# A nanobody against a Bacillaceae peptidoglycan hydrolase-like protein

The target was a Bacillaceae peptidoglycan hydrolase-like protein with a peptidoglycan-binding domain.

Target sequence: MILRHGDRGKNVEQLQEDLLTLGENLPNYGADGHFGDETEAAVRSFQSRHNLHVDGVVGPETFGQIERLLAADEELYRVQVGAFSTRENAETIEEQLKNDGYDTYIVKG

Starting nanobody, numbered sequentially along the chain: QVQLQESGGGLVQAGGSLRLSCAASGGKHPLDTMGWFRQAPGKEREFVAASVGSDGTTYYADSVRGRFTISRDNAKNTVYLEMNSLKPEDTAVYYCAADRYYLDYPDEPENYFFWGQGTQVTVSS

The predicted pose of the binder on its target:
Amino acid sequence: MILRHGDRGKNVEQLQEDLLTLGENLPNYGADGHFGDETEAAVRSFQSRHNLHVDGVVGPETFGQIERLLAADEELYRVQVGAFSTRENAETIEEQLKNDGYDTYIVKG
Amino acid sequence: QVQLQESGGGLVQAGGSLRLSCAASGGKHPLDTMGWFRQAPGKEREFVAASVGSDGTTYYADSVRGRFTISRDNAKNTVYLEMNSLKPEDTAVYYCAADRYYLDYPDEPENYFFWGQGTQVTVSS
């Protein structure tokens, strides 16, 4: 299966949702099911970030990388470093850890 | 990551019936396409049946049309293959396959990202 500029429909919408999940930006139209300039730019950015052939076209190689990254996100081992009653207190600690070179994430719950 | 687990295979006499199940687990995202392929010894993997999309449009290989029925329980992320009027030619390892995308060509095995380990079906004469 190949998705490219000019394509539309449910598969384009799913691709756009995957790209958003994986940290790309679709700031003007989001996951609207239309493979336009914004989606092509996000695909090229994704391909460049992951050392794929940068052509703005989603074929088996790009789909395969998307699936591998989605699976890897599900298999992370996480270390919770604290729990706070306010978001501001959590953000203070997060900033310190990011300054020390750690990737951090705040969850409510 | 999505894992597919087949069950229901076994030995059956010609003219008999079997029901295969394939349960999907481990993924956060729904599977849009689910299907069945089979591979007999010394042969290429061949298409059997697929269920595509939320409405569950079904596709069958000509060799099984009218004898096999694919069905799907989206709440359980499970696809079934009901096999009736089995023939010795149906003897093969049956593989479940799935993809998160709507496949326009669900009969092509290279279009599926997720695969099960297979279950043996043996039809004796």
């Amino acid at each position: 299966m190949i998705l490219r500029h000019g394509d539309r429909g449910k598969n384009v919408e799913q691709l756009q949702e995957d790209l958003l999940t994986l940290g790309e930006n679709l700031p003007n139209y989001g996951a609207d099911g239309h493979f336009g300039d914004e989606t092509e730019a996000a695909v090229r950015s994704f391909q460049s970030r992951h050392n794929l052939h940068v052509d703005g076209v989603v074929g088996p190689e790009t789909f395969g990388q998307i699936e591998r990254l989605l699976a890897a996100d599900e298999e992370l081992y996480r270390v919770q470093v604290g729990a706070f009653s306010t978001r501001e207190n959590a953000e203070t600690i997060e900033e310190q850890l990011k300054n020390d070179g750690y990737d951090t994430y705040i969850v409510k719950g | 990551q999505v894992q597919l687990q087949e069950s229901g295979g076994g030995l059956v006499q010609a003219g008999g019936s079997l029901r295969l199940s394939c349960a999907a687990s481990g993924g956060k995202h729904p599977l849009d396409t689910m299907g069945w392929f089979r591979q007999a010894p010394g042969k290429e993997r061949e298409f059997v049946a697929a269920s595509v999309g939320s409405d569950g449009t079904t596709y069958y290989a000509d060799s099984v049309r009218g004898r096999f029925t694919i069905s799907r329980d989206n709440a359980k992320n499970t696809v079934y293959l009901e096999m009736n009027s089995l023939k010795p030619e149906d003897t093969a390892v049956y593989y479940c396959a799935a993809d998160r995308y709507y496949l326009d060509y669900p009969d092509e095995p290279e279009n599926y990202f997720f695969w099960g380990q297979g279950t043996q079906v043996t039809v004796s004469s």

All structures and changes in binding described here came from computation, not from experiment.

## CDR1 and the end of CDR3

The first design combined Gly26→Lys and Gly27→Val in the nanobody's CDR1 with Phe114→Asn in its CDR3. Gly26 had no lasting partner, Gly27 grazed the target's Glu74, and Phe114 rested against the target's Glu67. The design was predicted to bind much worse than the starting sequence, which remained the baseline. Lys26 only brushed Glu74, Val27 and Asn114 made no stable contact, and the binder's Lys28 lost its backbone hydrogen bond to Glu74. Losing the aromatic ring or the glycines' flexibility could each have contributed.

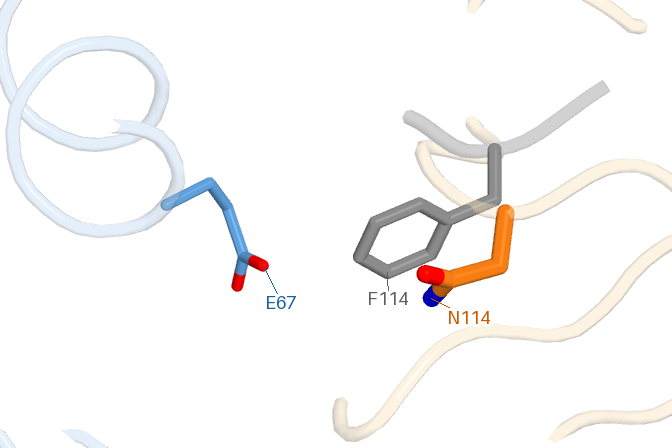
Phe114→Asn beside Glu67, with the old side chain in gray, the new one in orange and target residues in blue. Here and below, any dashes link polar atoms that lie close in one sampled model; the description keeps to bonds found in a majority of the models.

The next design paired Gly26→Asn and Gly27→Ser with Phe113→Leu, replacing a ring that lay against the target's Gly64 and Glu67. The predicted effect was strongly negative. Asn26 skimmed Glu74, Ser27 had no partner, and Leu113 kept Glu67 but not Gly64. The binder's Gln1 also left the target's Ala71, and its Tyr101 lost a hydrogen bond to the backbone of Leu15. Glycine exposes a flat patch on a helix, which a ring may cover better than leucine, though the CDR1 mutations could share the blame.

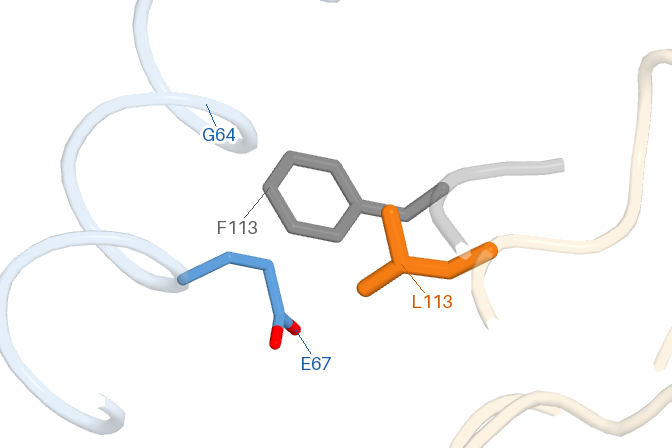
Phe113→Leu with the target's Gly64 and Glu67.

## The central contacts and their neighbors

Arg100→Met, Tyr101→Trp and Phe114→Tyr were tried together in CDR3. Arg100 formed salt bridges with the target's Asp18 and Glu67, and Phe114 touched Glu67. Tyr101 nestled among the target's Met1, Asn11, Gln14, Leu15 and Phe63, hydrogen bonding to Asp18 and the Leu15 backbone. The combination was predicted to destabilize the complex severely, and no reliable binding arrangement emerged. Methionine cannot form salt bridges and tryptophan lacks tyrosine's hydroxyl, so either loss was a plausible cause.

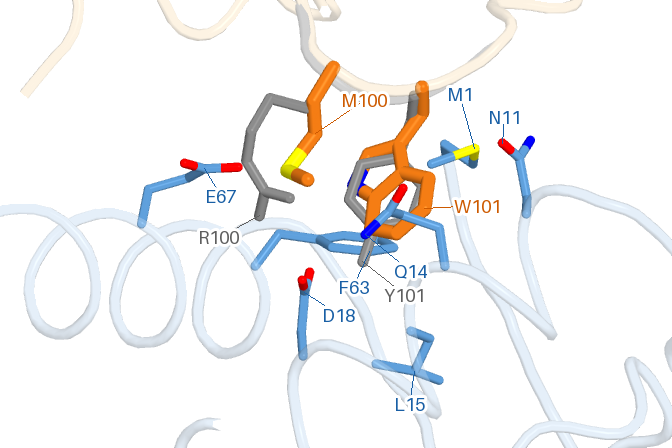
Tyr101→Trp and Arg100→Met, laid onto the earlier design's pose, near the target's Met1, Gln14, Leu15, Asp18, Phe63 and Glu67.

Another design carried Asp32→Met, Arg100→Lys and Phe113→Pro. In the baseline, Asp32 made a salt bridge with the target's Lys10, Arg100 bridged Asp18 and Glu67, and Phe113 covered Gly64 and Glu67. Predicted binding was far worse, and the nanobody could not be placed with confidence. Lysine retains the charge but lacks arginine's broad guanidinium group, while proline removes an aromatic face and constrains the backbone. Their effects could not be separated from that of Met32.

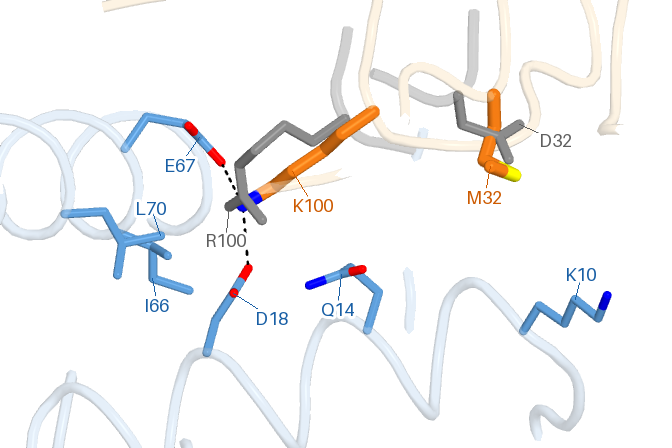
Arg100→Lys and Asp32→Met near the target's Lys10, Gln14, Asp18 and Glu67.

His29→Tyr, Asp32→Arg and Phe113→Tyr came next. His29 had no regular partner, Asp32 paired with the target's Lys10, and Phe113 lay over Gly64 and Glu67. This design was predicted to bind better and became the baseline, carrying all three mutations forward.

Tyr29 reached the target's Leu70, Arg32 lightly touched Gln14, and Tyr113 preserved the old ring's contacts. The binder's Arg100 settled against Glu67 and its Tyr102 against Lys10 and Asn11, although the Gln1 contact with Ala71 and the Tyr101 bond to Leu15 disappeared. Broader packing may have outweighed these losses and that of the Lys10 salt bridge, but no single mutation could be credited.

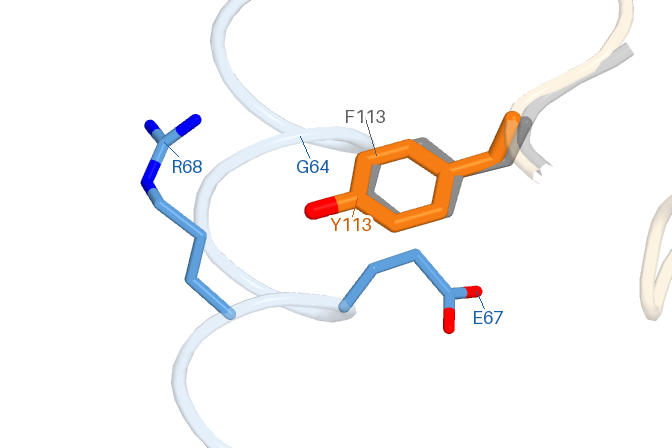
Phe113→Tyr with the target's Gly64, Glu67 and Arg68.

Arg100→Tyr alone replaced the side chain that lay along the target's Glu67 and paired with both it and Asp18. The predicted effect was sharply negative, leaving no dependable model of the complex. A neutral ring probably could not satisfy the neighboring carboxylates as the positively charged arginine had.

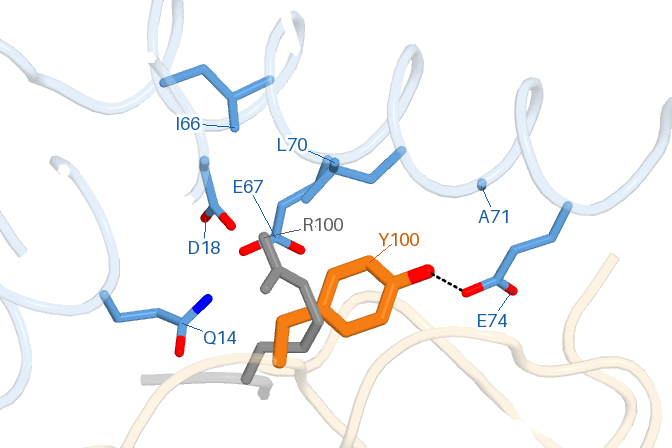
Arg100→Tyr near the target's Gln14, Asp18, Ile66, Glu67 and Leu70.

## CDR1 beside Glu74 and Gln14

Gly26→Asp altered a residue that, in this baseline, just grazed the target's Glu74. Predicted binding was essentially unchanged, and the mutation was not kept. Asp26 found no partner, while the binder's Gln1 regained contact with Ala71. The position seemed peripheral, and glycine was apparently not essential there.

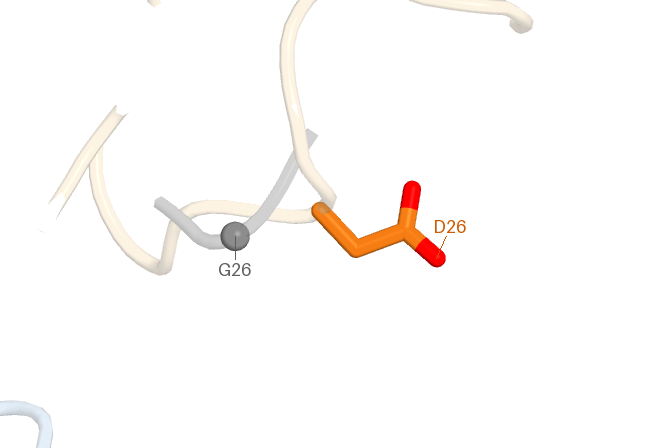
Gly26→Asp, with no target residue close enough to be drawn.

Arg32→Lys exchanged one long cation for another at a position in slight contact with the target's Gln14. The predicted effect was neutral, so arginine stayed. Lys32 formed a hydrogen bond to Gln14, suggesting that either side chain could reach this amide and serve about equally well.

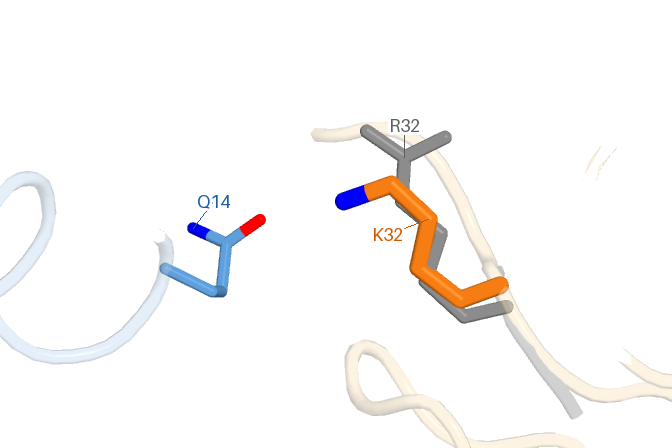
Arg32→Lys beside the target's Gln14.

## CDR3 along the helical face

Gly27→Ala, Arg100→His and Tyr102→Phe were introduced together. Gly27 brushed the target's Glu74, Arg100 engaged Asp18 and Glu67, and Tyr102 leaned on Lys10 and Asn11, with a backbone hydrogen bond to the latter. The design was predicted to bind much worse, and its position on the target was uncertain. Histidine is shorter than arginine and mostly uncharged at neutral pH, making lost salt bridges a likely, though not isolated, cause.

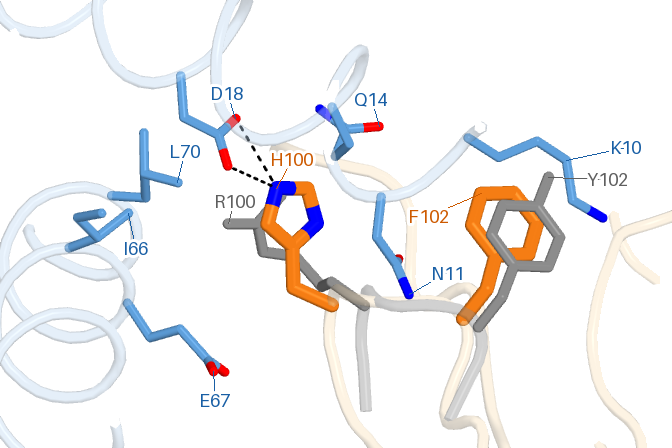
Arg100→His and Tyr102→Phe near the target's Lys10, Asn11, Asp18 and Glu67.

Arg32→Lys then reappeared with Tyr102→Lys and Tyr113→Leu. The original residues touched the target's Gln14, the Lys10–Asn11 pair and the Gly64–Glu67 patch, respectively. These mutations were predicted to destabilize the complex greatly, and no trustworthy arrangement was found. Because Lys32 alone had been tolerated, suspicion fell on the other two. Lys102 may have been repelled by Lys10, and Leu113 again removed the ring over Gly64.

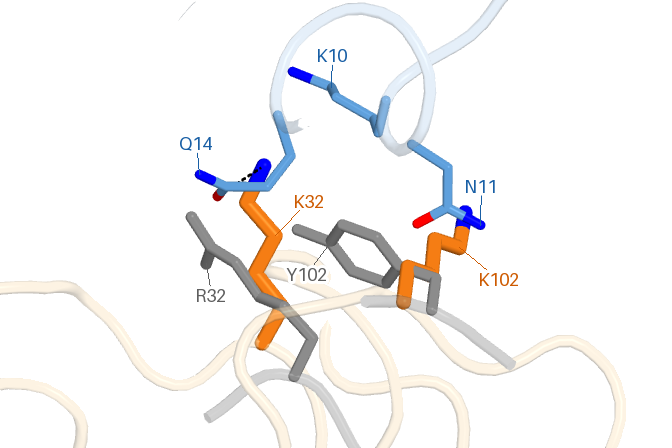
Tyr102→Lys and Arg32→Lys with the target's Lys10, Asn11 and Gln14.

Tyr101→Ser shortened the residue that sat among the target's Met1, Asn11, Gln14, Leu15 and Phe63 and hydrogen bonded to Asp18. Binding was predicted to be far worse, with no convincing placement of the nanobody. Serine also has a hydroxyl, but was presumably too short to fill the pocket or reach Asp18.

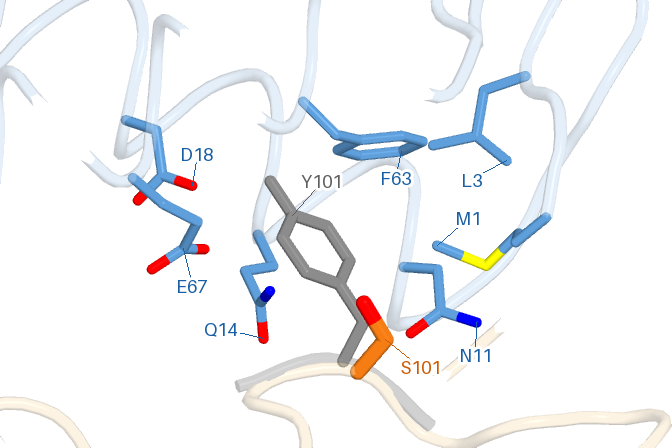
Tyr101→Ser near the target's Met1, Asn11, Gln14, Asp18 and Phe63.

The following design comprised Tyr29→Phe, Tyr102→Asn and Tyr105→Glu. Tyr29 touched the target's Leu70, Tyr102 lay against Lys10 and Asn11, and Tyr105 had no consistent partner. The predicted effect was negligible, and the baseline stood.

Phe29 and Glu105 made no lasting contact, and Asn102 retained only the backbone hydrogen bond to Asn11. The binder's Arg100 lost its close packing with Glu67, but Lys28 met Leu70 and Tyr101 regained its bond to Leu15. Gains may have offset losses, and a ring at 102 appeared dispensable in this setting.

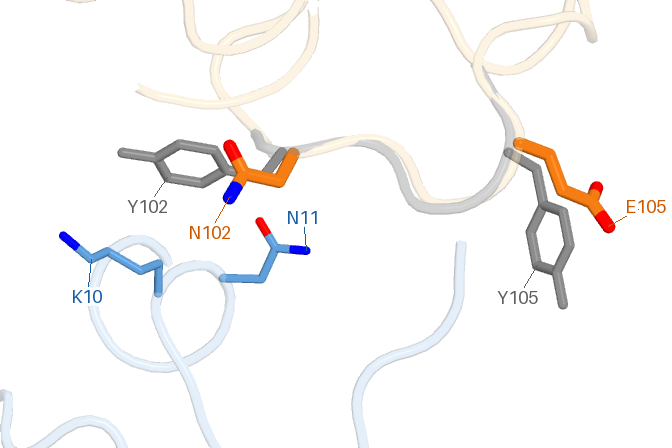
Tyr102→Asn and Tyr105→Glu, with the target's Lys10 and Asn11.

Arg32→Gln, Arg100→Tyr and Tyr113→His together altered the residues facing the target's Gln14, the Asp18–Glu67 pair and the Gly64–Glu67 patch. The predicted effect was heavily negative, and the modelled complex was unreliable. Tyr100 had done comparable damage alone, so the result revealed little about Gln32 or His113.

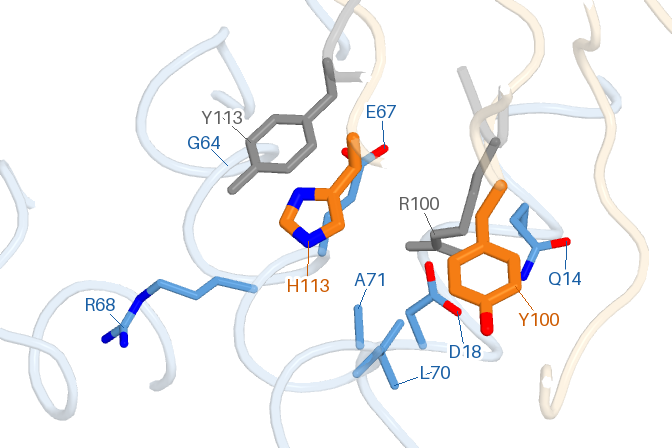
Arg100→Tyr and Tyr113→His near the target's Asp18, Gly64, Glu67 and Arg68.

## The middle of CDR3 and the target's N-terminus

Asp99→Ser, Asp104→Trp and Tyr105→Asp changed CDR3 residues that had no persistent contact with the target. The design was predicted to stabilize the complex, and all three mutations entered the baseline.

Trp104 lay against the target's Met1 and Leu3, while Asp105 touched Met1 and hydrogen bonded to its backbone. Ser99 remained without a partner. The binder's Asn111 also reached Met1, and its Glu110 met Pro60. A large indole suits exposed hydrophobic side chains, so extending the interface over this loop probably helped, although the individual contributions were unresolved.

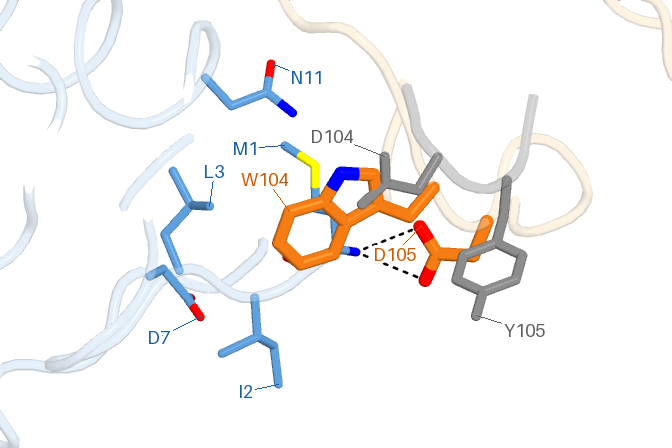
Asp104→Trp and Tyr105→Asp near the target's Met1, Ile2, Leu3 and Asp7.

## The pocket beside Asp18

Tyr101→Glu put an acid in place of the ring that contacted the target's Met1, Asn11, Gln14, Leu15 and Phe63 and bonded to Asp18. It was predicted to bind much worse, and no credible binding geometry resulted. A carboxylate would probably be costly to bury beside leucine and phenylalanine, and would repel Asp18.

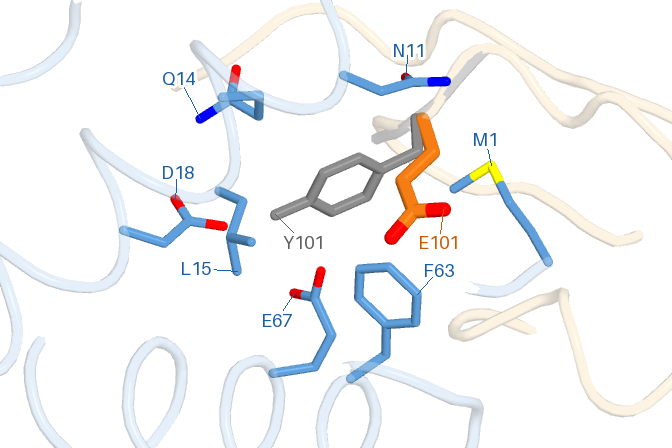
Tyr101→Glu, laid onto the earlier design's pose, near the target's Leu15, Asp18, Phe63 and Glu67.

Tyr101→Arg placed the opposite charge at the same site, again replacing the ring and its hydrogen bond to the target's Asp18. The mutation was predicted to destabilize the complex substantially. Arg101 did form salt bridges with Asp18 and Glu67 and still touched Met1, Gln14 and Phe63, but lost Asn11 and Leu15. The binder's Lys28 gained a salt bridge to Asp73, and Arg100 a backbone hydrogen bond to Gln14. These polar gains apparently could not replace the fit of a neutral ring, particularly with Arg100 already serving the same acids.

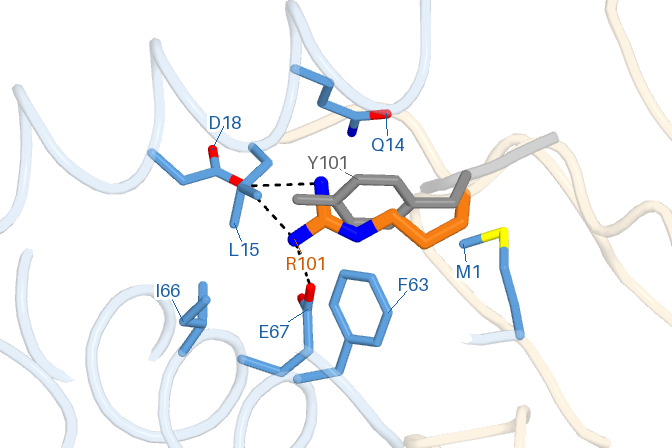
Tyr101→Arg near the target's Met1, Gln14, Leu15, Asp18, Phe63 and Glu67.

## The rim at Lys10, Asn11 and Gln14

Tyr102→Trp enlarged the ring that rested on the target's Lys10 and Asn11, at a residue whose backbone bonded to Asn11. The predicted effect was positive, and this design became the baseline. Trp102 had the same partners, so the contacts alone did not explain the gain. Its broader face may have covered the lysine chain and asparagine amide more fully.

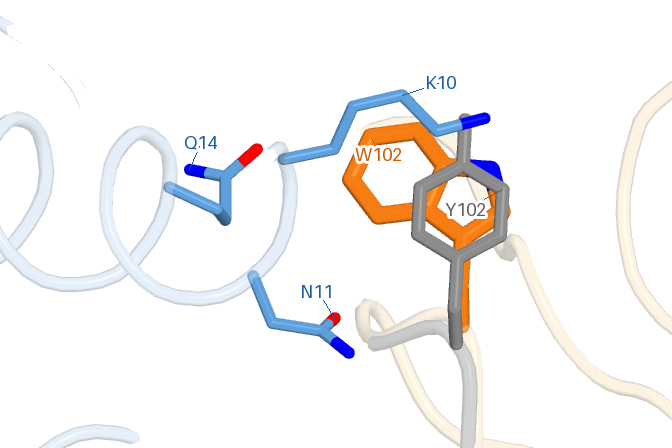
Tyr102→Trp with the target's Lys10, Asn11 and Gln14.

Arg32→Gly removed a side chain that by now hydrogen bonded to the target's Gln14. The design was predicted to bind far worse and was set aside. Gly32 made no stable contact, and the binder's Trp102 lost its packing against Asn11. A long side chain at 32, whether arginine or lysine, may both reach Gln14 and support CDR3, whereas glycine may also have loosened CDR1.

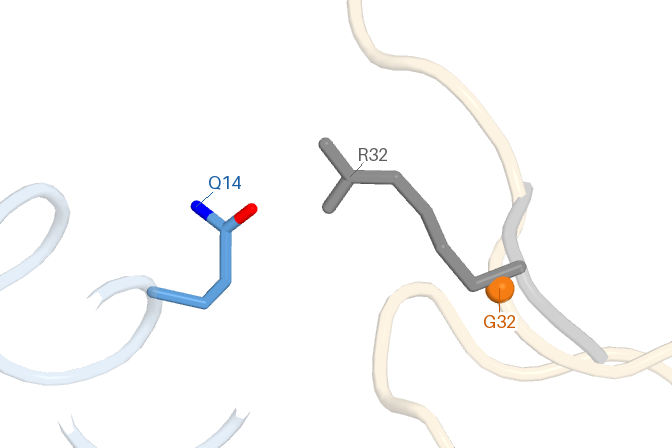
Arg32→Gly beside the target's Gln14.

Trp102→Phe reduced the ring lying against the target's Lys10 and Asn11. The predicted effect was negative, though less severe than that of Gly32, and tryptophan was retained. Phe102 preserved both contacts and the backbone hydrogen bond, leaving the difference unexplained by its partners. Since tyrosine had also fared worse, and asparagine had roughly matched tyrosine in a combined design, the advantage seemed specific to the large indole.

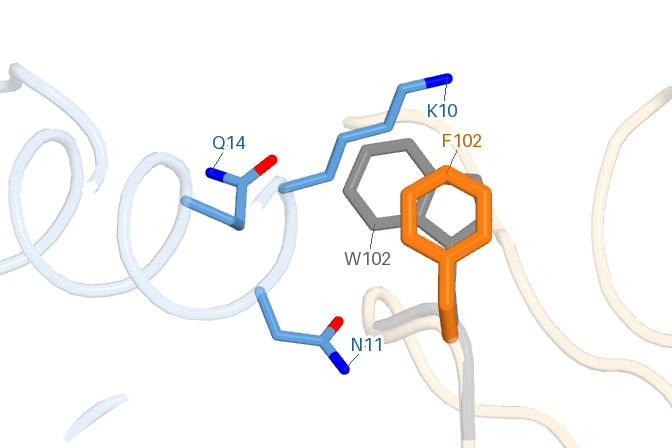
Trp102→Phe with the target's Lys10, Asn11 and Gln14.

## The complete interface

The best design carried His29→Tyr, Asp32→Arg, Asp99→Ser, Tyr102→Trp, Asp104→Trp, Tyr105→Asp and Phe113→Tyr. It was predicted to bind far better than the starting nanobody, with a confidently modelled interface.

Final sequence: QVQLQESGGGLVQAGGSLRLSCAASGGKYPLRTMGWFRQAPGKEREFVAASVGSDGTTYYADSVRGRFTISRDNAKNTVYLEMNSLKPEDTAVYYCAASRYWLWDPDEPENYYFWGQGTQVTVSS

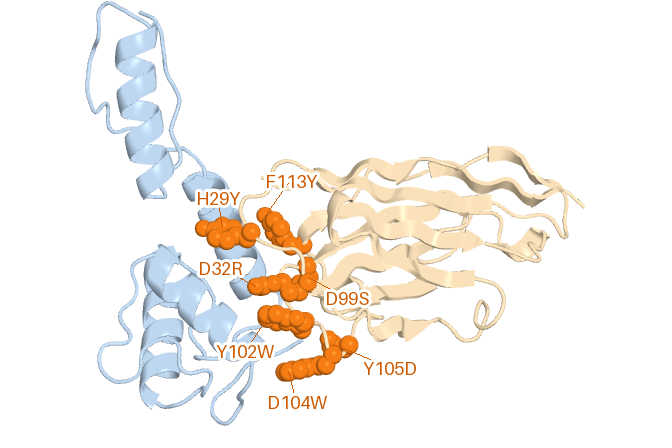
The whole final complex, with the target in pale blue, the binder in pale orange and side chains that differ from the start as orange spheres.

At the center, the predictions favored binder Arg100 between the target's Asp18 and Glu67, and Tyr101 against Leu15 and Phe63, hydrogen bonding to Asp18. Every design that replaced either was predicted to bind much worse.

Around this core, they favored tryptophan at binder position 102 over the target's Lys10 and Asn11, and a long hydrogen-bond donor at 32 facing Gln14. With support only from combined mutations, they also favored Trp104 and Asp105 at the target's Met1–Leu3 loop, Tyr29 near Leu70, and aromatic rings at 113 and 114 along the helix bearing Gly64 and Glu67.

The clearest things to avoid, on these predictions, were a neutral ring at binder position 100, a small or charged residue at 101, and glycine at 32. Added salt bridges did not make up for losing the tyrosine that fitted the target's pocket.